Researcher: A tryptophan sits near one end of the site, on a helix rich in lysines. The target is a Thoeris protein ThsB TIR-like domain-containing protein from Rhodobacterales: MRRLFLSFQMEDKKQVDGVRLMKWNKNMDLEFYDESVRVAYKSTNADYIKRNIREKIRRCSATVCFLGGTTHQSEWVNWELQASREFGNDILLMGLANGPQRLKLPAAVADQTWWLWEPDRLAKFAE

The starting design is a 67-residue minibinder: QMSPQEIHLKAYSVVQQANASKSVKEAYELYQKAYDIYDNSKDIPGKEEGLEIAQEYVDEYKEKLKQ

The two are predicted to dock like this:
């Protein structure tokens, strides 16, 4: 079992909170943060927020990015994926349960394969 | 009685239905159902987090119903 950092847009939080319930069933070790801090500190002192998030990513060996239709536009998600690559984390790109079947990827991972929502693939990735 | 695994699966299924609902009232009722699943369960691992997540959306949708 490895520690997974969860990267996602705030508007997708409902679906990601479902994954938080799954961790008690699938024995997953998840790392995430309250994404509202992105909004509260974005214009004032993003450097403190970024240092804290970067430390969370560093403590993980893997990252899961949950993809919605506009996730590729998120500067925060793209930055988190860049940091994940810098630390050498394995990255899984996975669509949301009710998400689009066609979508664009964040620039940091535009060269990677992504998967439609598949709970068993997520659980295997967390092993 | 339901195992901890079955409790989390049932609550997850209800949350997924709530997330997909187009009706504010239906979603509110489904999040309440998810809360009740945990509230009526034994003290299983993850119960407190399950209650917290369900309560957040119960509160959010309760406010939406007032509008």
């Amino acid at each position: 079992m490895r520690r997974l950092f969860l990267s996602f847009q705030m508007e997708d939080k409902k679906q990601v909170d479902g994954v938080r319930l799954m961790k008690w069933n699938k024995n997953m070790d998840l790392e995430f943060y309250d994404e509202s801090v992105r909004v509260a500190y974005k214009s004032t002192n993003a450097d403190y927020i970024k240092r804290n998030i970067r430390e969370k990513i560093r403590r993980c060996s893997a990252t899961v990015c949950f993809l919605g239709g506009t996730t590729h536009q998120s500067e925060w998600v793209n930055w988190e994926l860049q940091a994940s690559r810098e630390f050498g984390n394995d990255i899984l790109l996975m669509g949301l349960a009710n998400g689009p079947q066609r979508l664009k990827l964040p620039a940091a991972v535009a060269d990677q394969t992504w998967w439609l929502w598949e709970p068993d693939r997520l659980a295997k990735f967390a092993e | 009685q339901m195992s901890p695994q079955e409790i989390h699966l049932k609550a997850y299924s209800v949350v997924q239905q709530a997330n997909a609902s187009k009706s504010v009232k239906e979603a509110y009722e489904l999040y309440q159902k998810a809360y009740d699943i945990y509230d009526n369960s034994k003290d299983i691992p993850g119960k407190e987090e399950g209650l917290e997540i369900a309560q957040e959306y119960v509160d959010e949708y309760k406010e939406k119903l007032k509008q």

How do they meet?

Modeller: Every structure and binding effect here is computed, not measured. The binder's H8 and P45 rest against that tryptophan, target W24. Binder E49 hydrogen-bonds to it and forms salt bridges with target R20 and K23. Binder V15, Y38 and I53 gather around target L21, while binder N19, Y57 and Y61 meet target K14.

Researcher: Tell me what the mutation Q5Y does to affinity for the target.

Modeller: It lowers predicted affinity sharply, so the start remains the incumbent, our running best. In the binder's first helix, Q5 lies against target N25 and makes a backbone hydrogen bond with it. The tyrosine variant cannot be placed reliably, leaving the cause unclear.

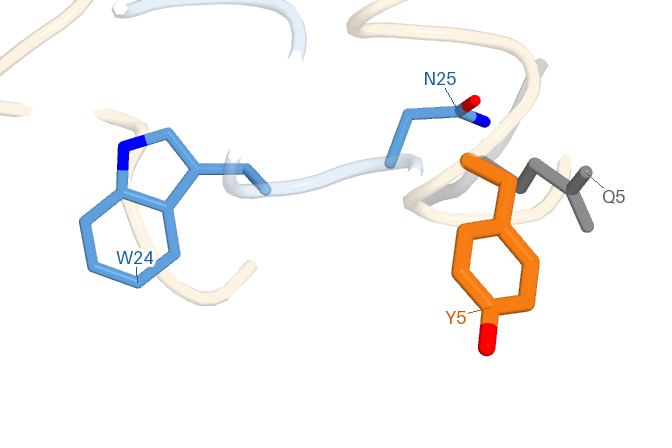
Q5Y overlaid on the earlier pose, with the old side chain gray, the new one orange, and target W24 and N25 blue. Each close-up shows one of several predicted models, with close polar atoms joined by dashes; some don't hold up in repeat predictions, and the text doesn't count them.

Researcher: Does Y31F favour binding or disfavour it?

Modeller: It is predicted to disfavour it, and Y31 stays. This second-helix residue only grazes target K14. Removing its hydroxyl leaves no dependable pose, which so faint a contact doesn't explain.

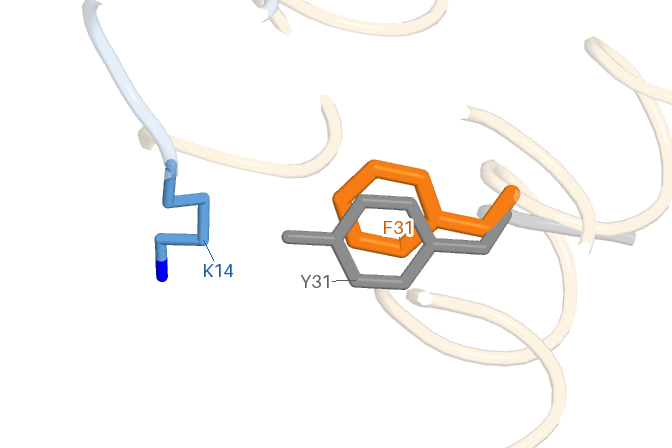
Y31F beside target K14.

Researcher: Is Y12F+Q16H+P45L neutral as far as binding goes?

Modeller: No, it's computed to be detrimental and is dropped. In the first helix, Y12 covers target G18 and M22, and Q16 brushes target A97 and W117. The loop residue P45 leans on target W24. The variant's placement is uncertain, and no single mutation can be blamed.

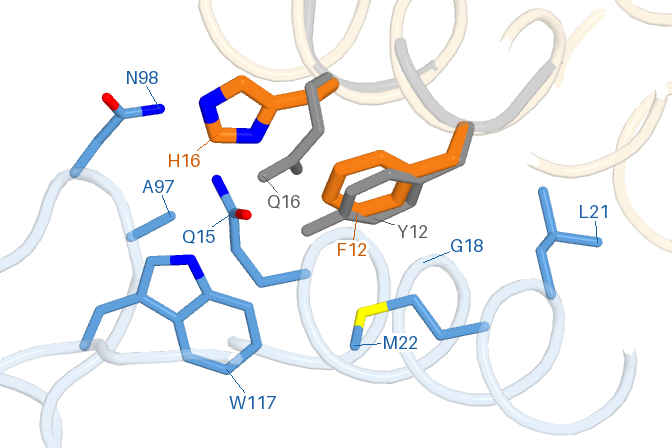
Y12F+Q16H overlaid on the earlier pose, near target G18, M22, A97 and W117.

Researcher: What does Q5Y+V15H+E56K do to affinity?

Modeller: It raises predicted affinity and becomes the incumbent. Y5 keeps the contacts with target N25. In the first helix, H15 lies against target L21 as valine did, adding contact with target G18 and a hydrogen bond to the target's K14 backbone. In the third helix, E56 paired with target K13 but sat near the acidic target D17; K56 pairs with D17, though close to the target's positive K13 and R20. Binder Y12 and Q16 also gain hydrogen bonds to target W117 and Q15, respectively.

Since Q5Y alone fares badly, the benefit plausibly comes from the other mutations, but neither is isolated.

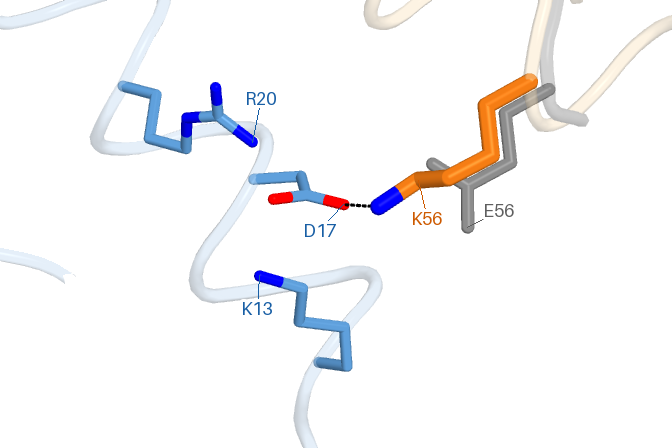
E56K among target K13, D17 and R20.

Researcher: Does Q16E favour binding or disfavour it?

Modeller: It favours it in the predictions and is carried forward. Q16's hydrogen bond to target Q15 gives way to light contact with target Q15, G18, A97 and N98, so contacts don't explain the gain. A negative charge may suit this lysine-rich site.

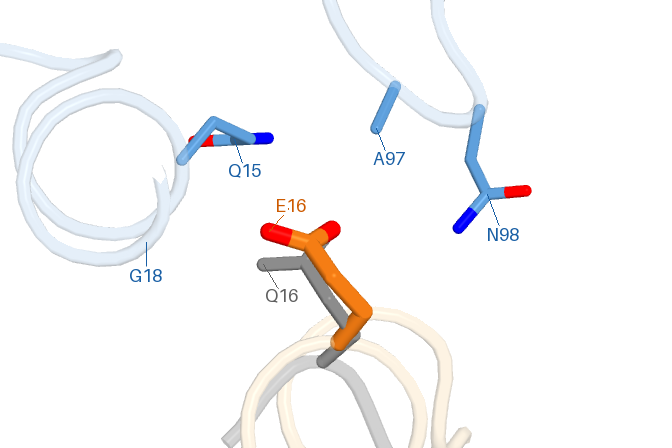
Q16E with target Q15, G18, A97 and N98.

Researcher: Is E49Q a neutral change for binding?

Modeller: No, it's predicted to be strongly detrimental, so the incumbent stands. From the third helix, E49 bridges target R20 and K23 and hydrogen-bonds to target W24. Glutamine merely skims the first two, suggesting that the charge matters. Binder P45 also leaves W24, and Y5 loses its hydrogen bond with target N25.

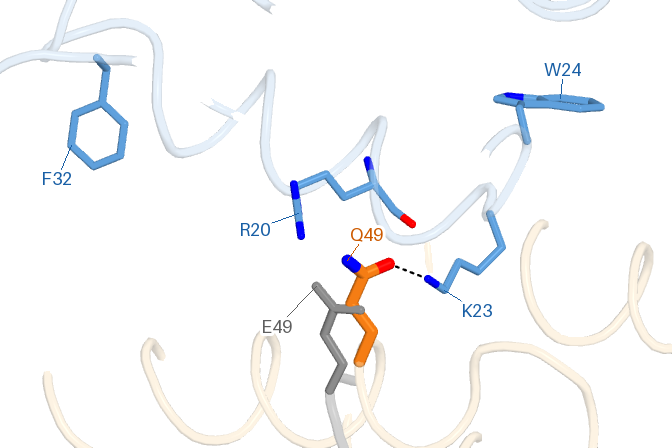
E49Q with target R20, K23, W24 and F32.

Researcher: Tell me what E49S does to affinity.

Modeller: It lowers modelled affinity greatly and is discarded. The short, uncharged serine hardly reaches target K23, and binder Y5 and P45 lose their hold on target N25 and W24. Binder H8 and Y38 gain hydrogen bonds to the target's L21 backbone, and Y12 settles against target W117, but these apparently cannot replace glutamate's salt bridges and hydrogen bond.

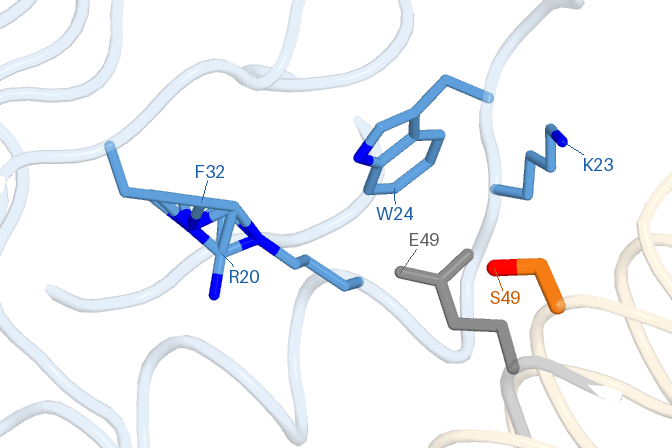
E49S with target R20, K23, W24 and F32.

Researcher: Does L9F+Y12F+E16K favour binding or disfavour it?

Modeller: It heavily disfavours predicted binding, and none of it is kept. In the first helix, L9 grazes target N25, Y12 covers target G18 and M22 while hydrogen-bonding to target W117, and E16 makes only light contacts. The variant has no trustworthy pose. Losing the hydroxyl or adding positive charge could hurt, but this trial doesn't separate the three mutations.

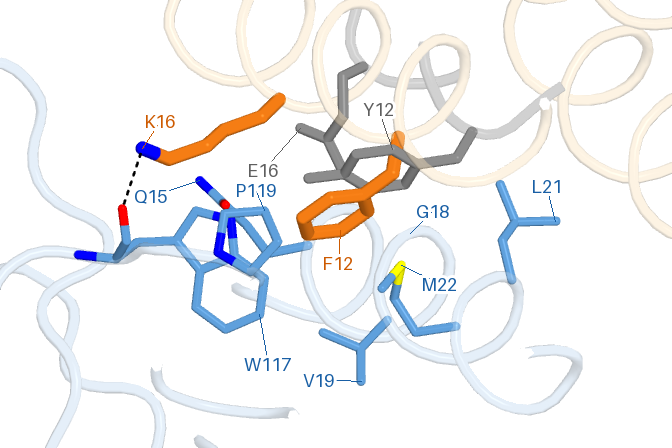
Y12F+E16K near target Q15, G18, M22 and W117.

Researcher: Is N19L neutral for binding?

Modeller: No, it's computed to be very detrimental, and N19 stays. This first-helix asparagine rests on target K14 and hydrogen-bonds to its backbone. Leucine touches target K14 and Q15 but cannot make that bond, a likely cause. Elsewhere, binder Y5 loses its bond with target N25, and E49 gains packing against target R20. Binder E60 pairs with K14, although the binder's positive K64 also comes near it.

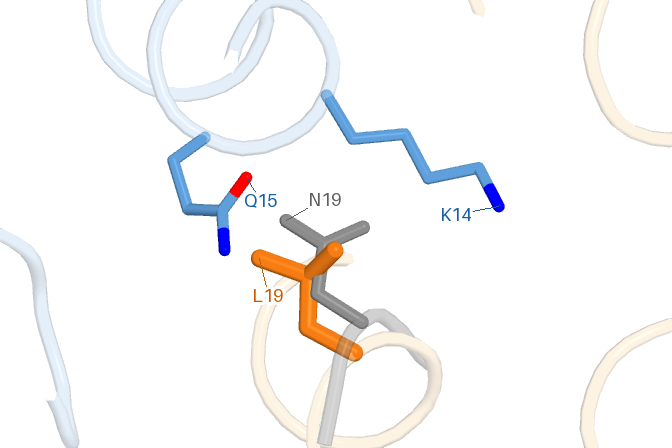
N19L beside target K14 and Q15.

Researcher: What does N19F+P45L+E49D do to affinity?

Modeller: It lowers expected affinity steeply, leaving the incumbent in place. Phenylalanine lacks the amide that bonds to target K14, leucine replaces the proline against target W24, and aspartate has less reach toward target R20 and K23. Any of these might contribute, but no reliable pose emerges.

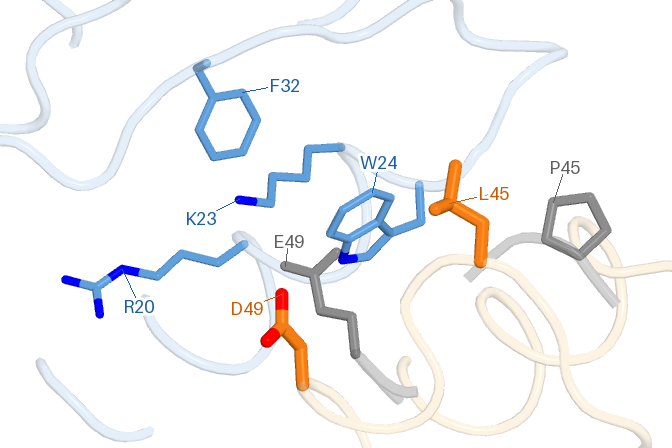
E49D+P45L with target R20, K23, W24 and F32.

Researcher: Does H8Y favour binding or disfavour it?

Modeller: It's predicted to disfavour it strongly and is dropped. H8, in the first helix, rests on target W24, whereas tyrosine spreads across target M22, K23 and W24. Binder Y12 gains contact with target V19 and W117, but Y5 shifts from target N25 to W24, and P45 loses W24. The larger ring may displace its neighbours.

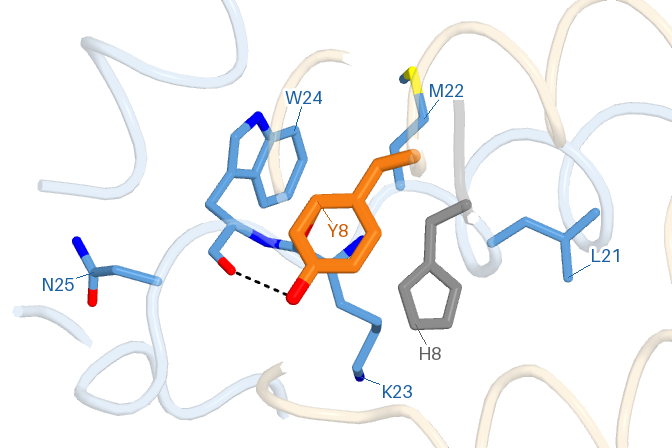
H8Y alongside target L21 through N25.

Researcher: Is Y61K neutral as far as binding goes?

Modeller: Yes, about neutral in the predictions, so the incumbent stays. Y61, in the third helix, hydrogen-bonds to target K14 in the starting design but only brushes it by now. Lysine makes no lasting contact, so there seems to be little to lose.

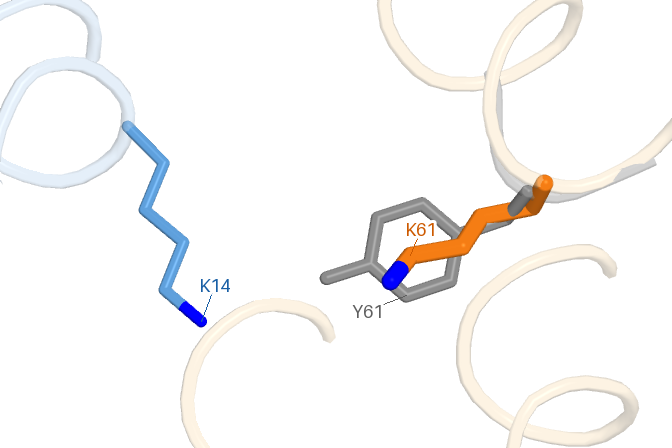
Y61K near target K14.

Researcher: Tell me what L9Q does to affinity.

Modeller: It raises computed affinity and joins the incumbent. Both side chains only skim target N25, so the contacts offer no explanation. A polar residue may suit the edge of the interface better.

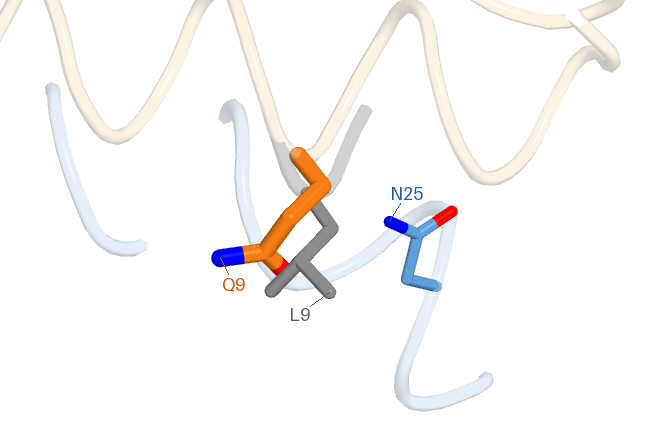
L9Q near target N25.

Researcher: Does Y38F favour binding or disfavour it?

Modeller: It greatly disfavours modelled binding, and Y38 stays. Both rings lie against target L21 from the second helix. The hydroxyl appears to matter, perhaps within the binder's own fold, but the contacts don't show why.

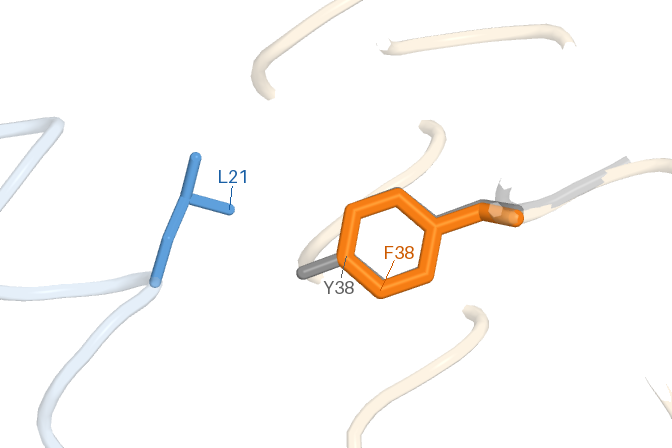
Y38F beside target L21.

Researcher: Is N19H a neutral change for binding?

Modeller: No, it's predicted to be highly detrimental and isn't kept. Like leucine, histidine touches target K14 and Q15 without the backbone hydrogen bond. Binder H15 gains contact with target G18, E16 bonds to target Q15, and E60 pairs with target K14, yet these don't compensate. Asparagine's geometry seems to count for more than polarity alone.

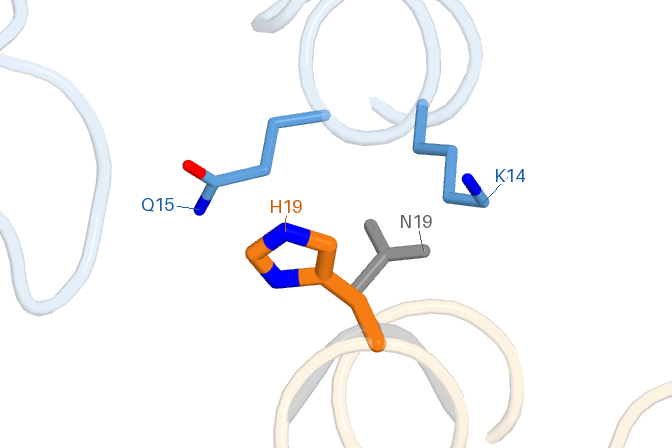
N19H beside target K14 and Q15.

Researcher: What does Y12W do to affinity?

Modeller: It leaves predicted affinity about unchanged, and Y12 remains. The incumbent's tyrosine no longer shows a hydrogen bond to target W117, and either ring covers target G18 and M22. Glycine's lack of a side chain probably leaves room for both.

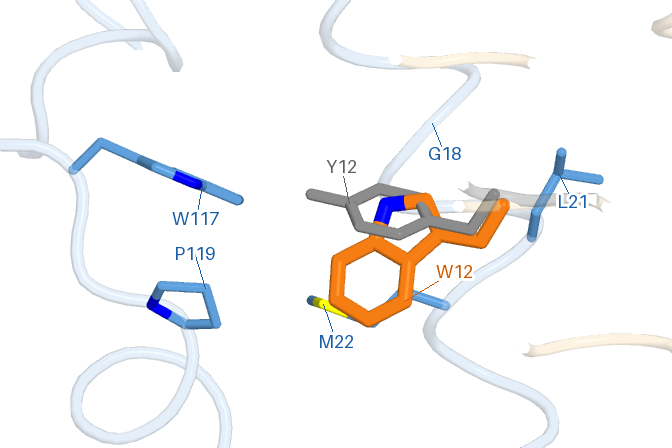
Y12W near target G18, L21, M22 and W117.

Researcher: Which design is best overall?

Modeller: The one carrying Q5Y+L9Q+V15H+Q16E+E56K, which has a confidently modelled interface and is predicted to bind far better than the start: QMSPYEIHQKAYSVHEQANASKSVKEAYELYQKAYDIYDNSKDIPGKEEGLEIAQKYVDEYKEKLKQ

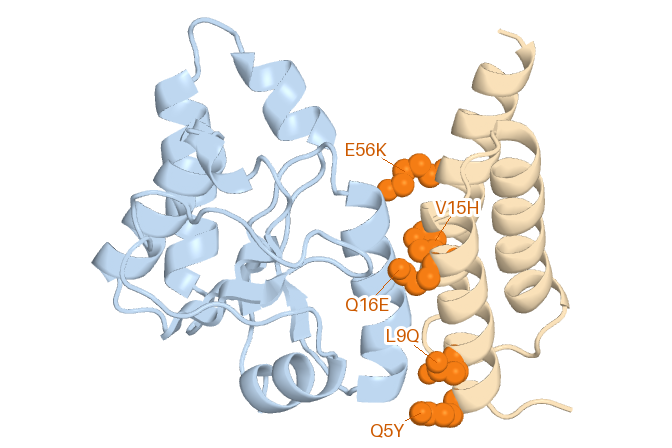
The final complex, with the target pale blue, the binder pale orange and the side chains changed from the start as orange spheres.

Researcher: What does this target want from a binder?

Modeller: The predictions favour glutamate at binder position 49, engaging target R20, K23 and W24, and asparagine at 19, bonding to the target's K14 backbone. They prefer histidine at 8 against target W24 and tyrosine at 38 against target L21, while 12 accepts tyrosine or tryptophan. At the edges they favour glutamine at 9 and glutamate at 16, and tolerate lysine at 61.

Binder Y5, H15 and K56 are supported only as a set. The interface also uses binder P45 against target W24, E52 paired with target R20, I53 against target L21 and Y57 bonded to target D17, though none is tested alone.

The predictions argue against removing the charge at 49, putting leucine or histidine at 19, enlarging 8 to tyrosine, introducing Q5Y by itself, or stripping the hydroxyl from 31 or 38. Extra contacts elsewhere don't appear to repay the loss of the polar anchors at 19 and 49.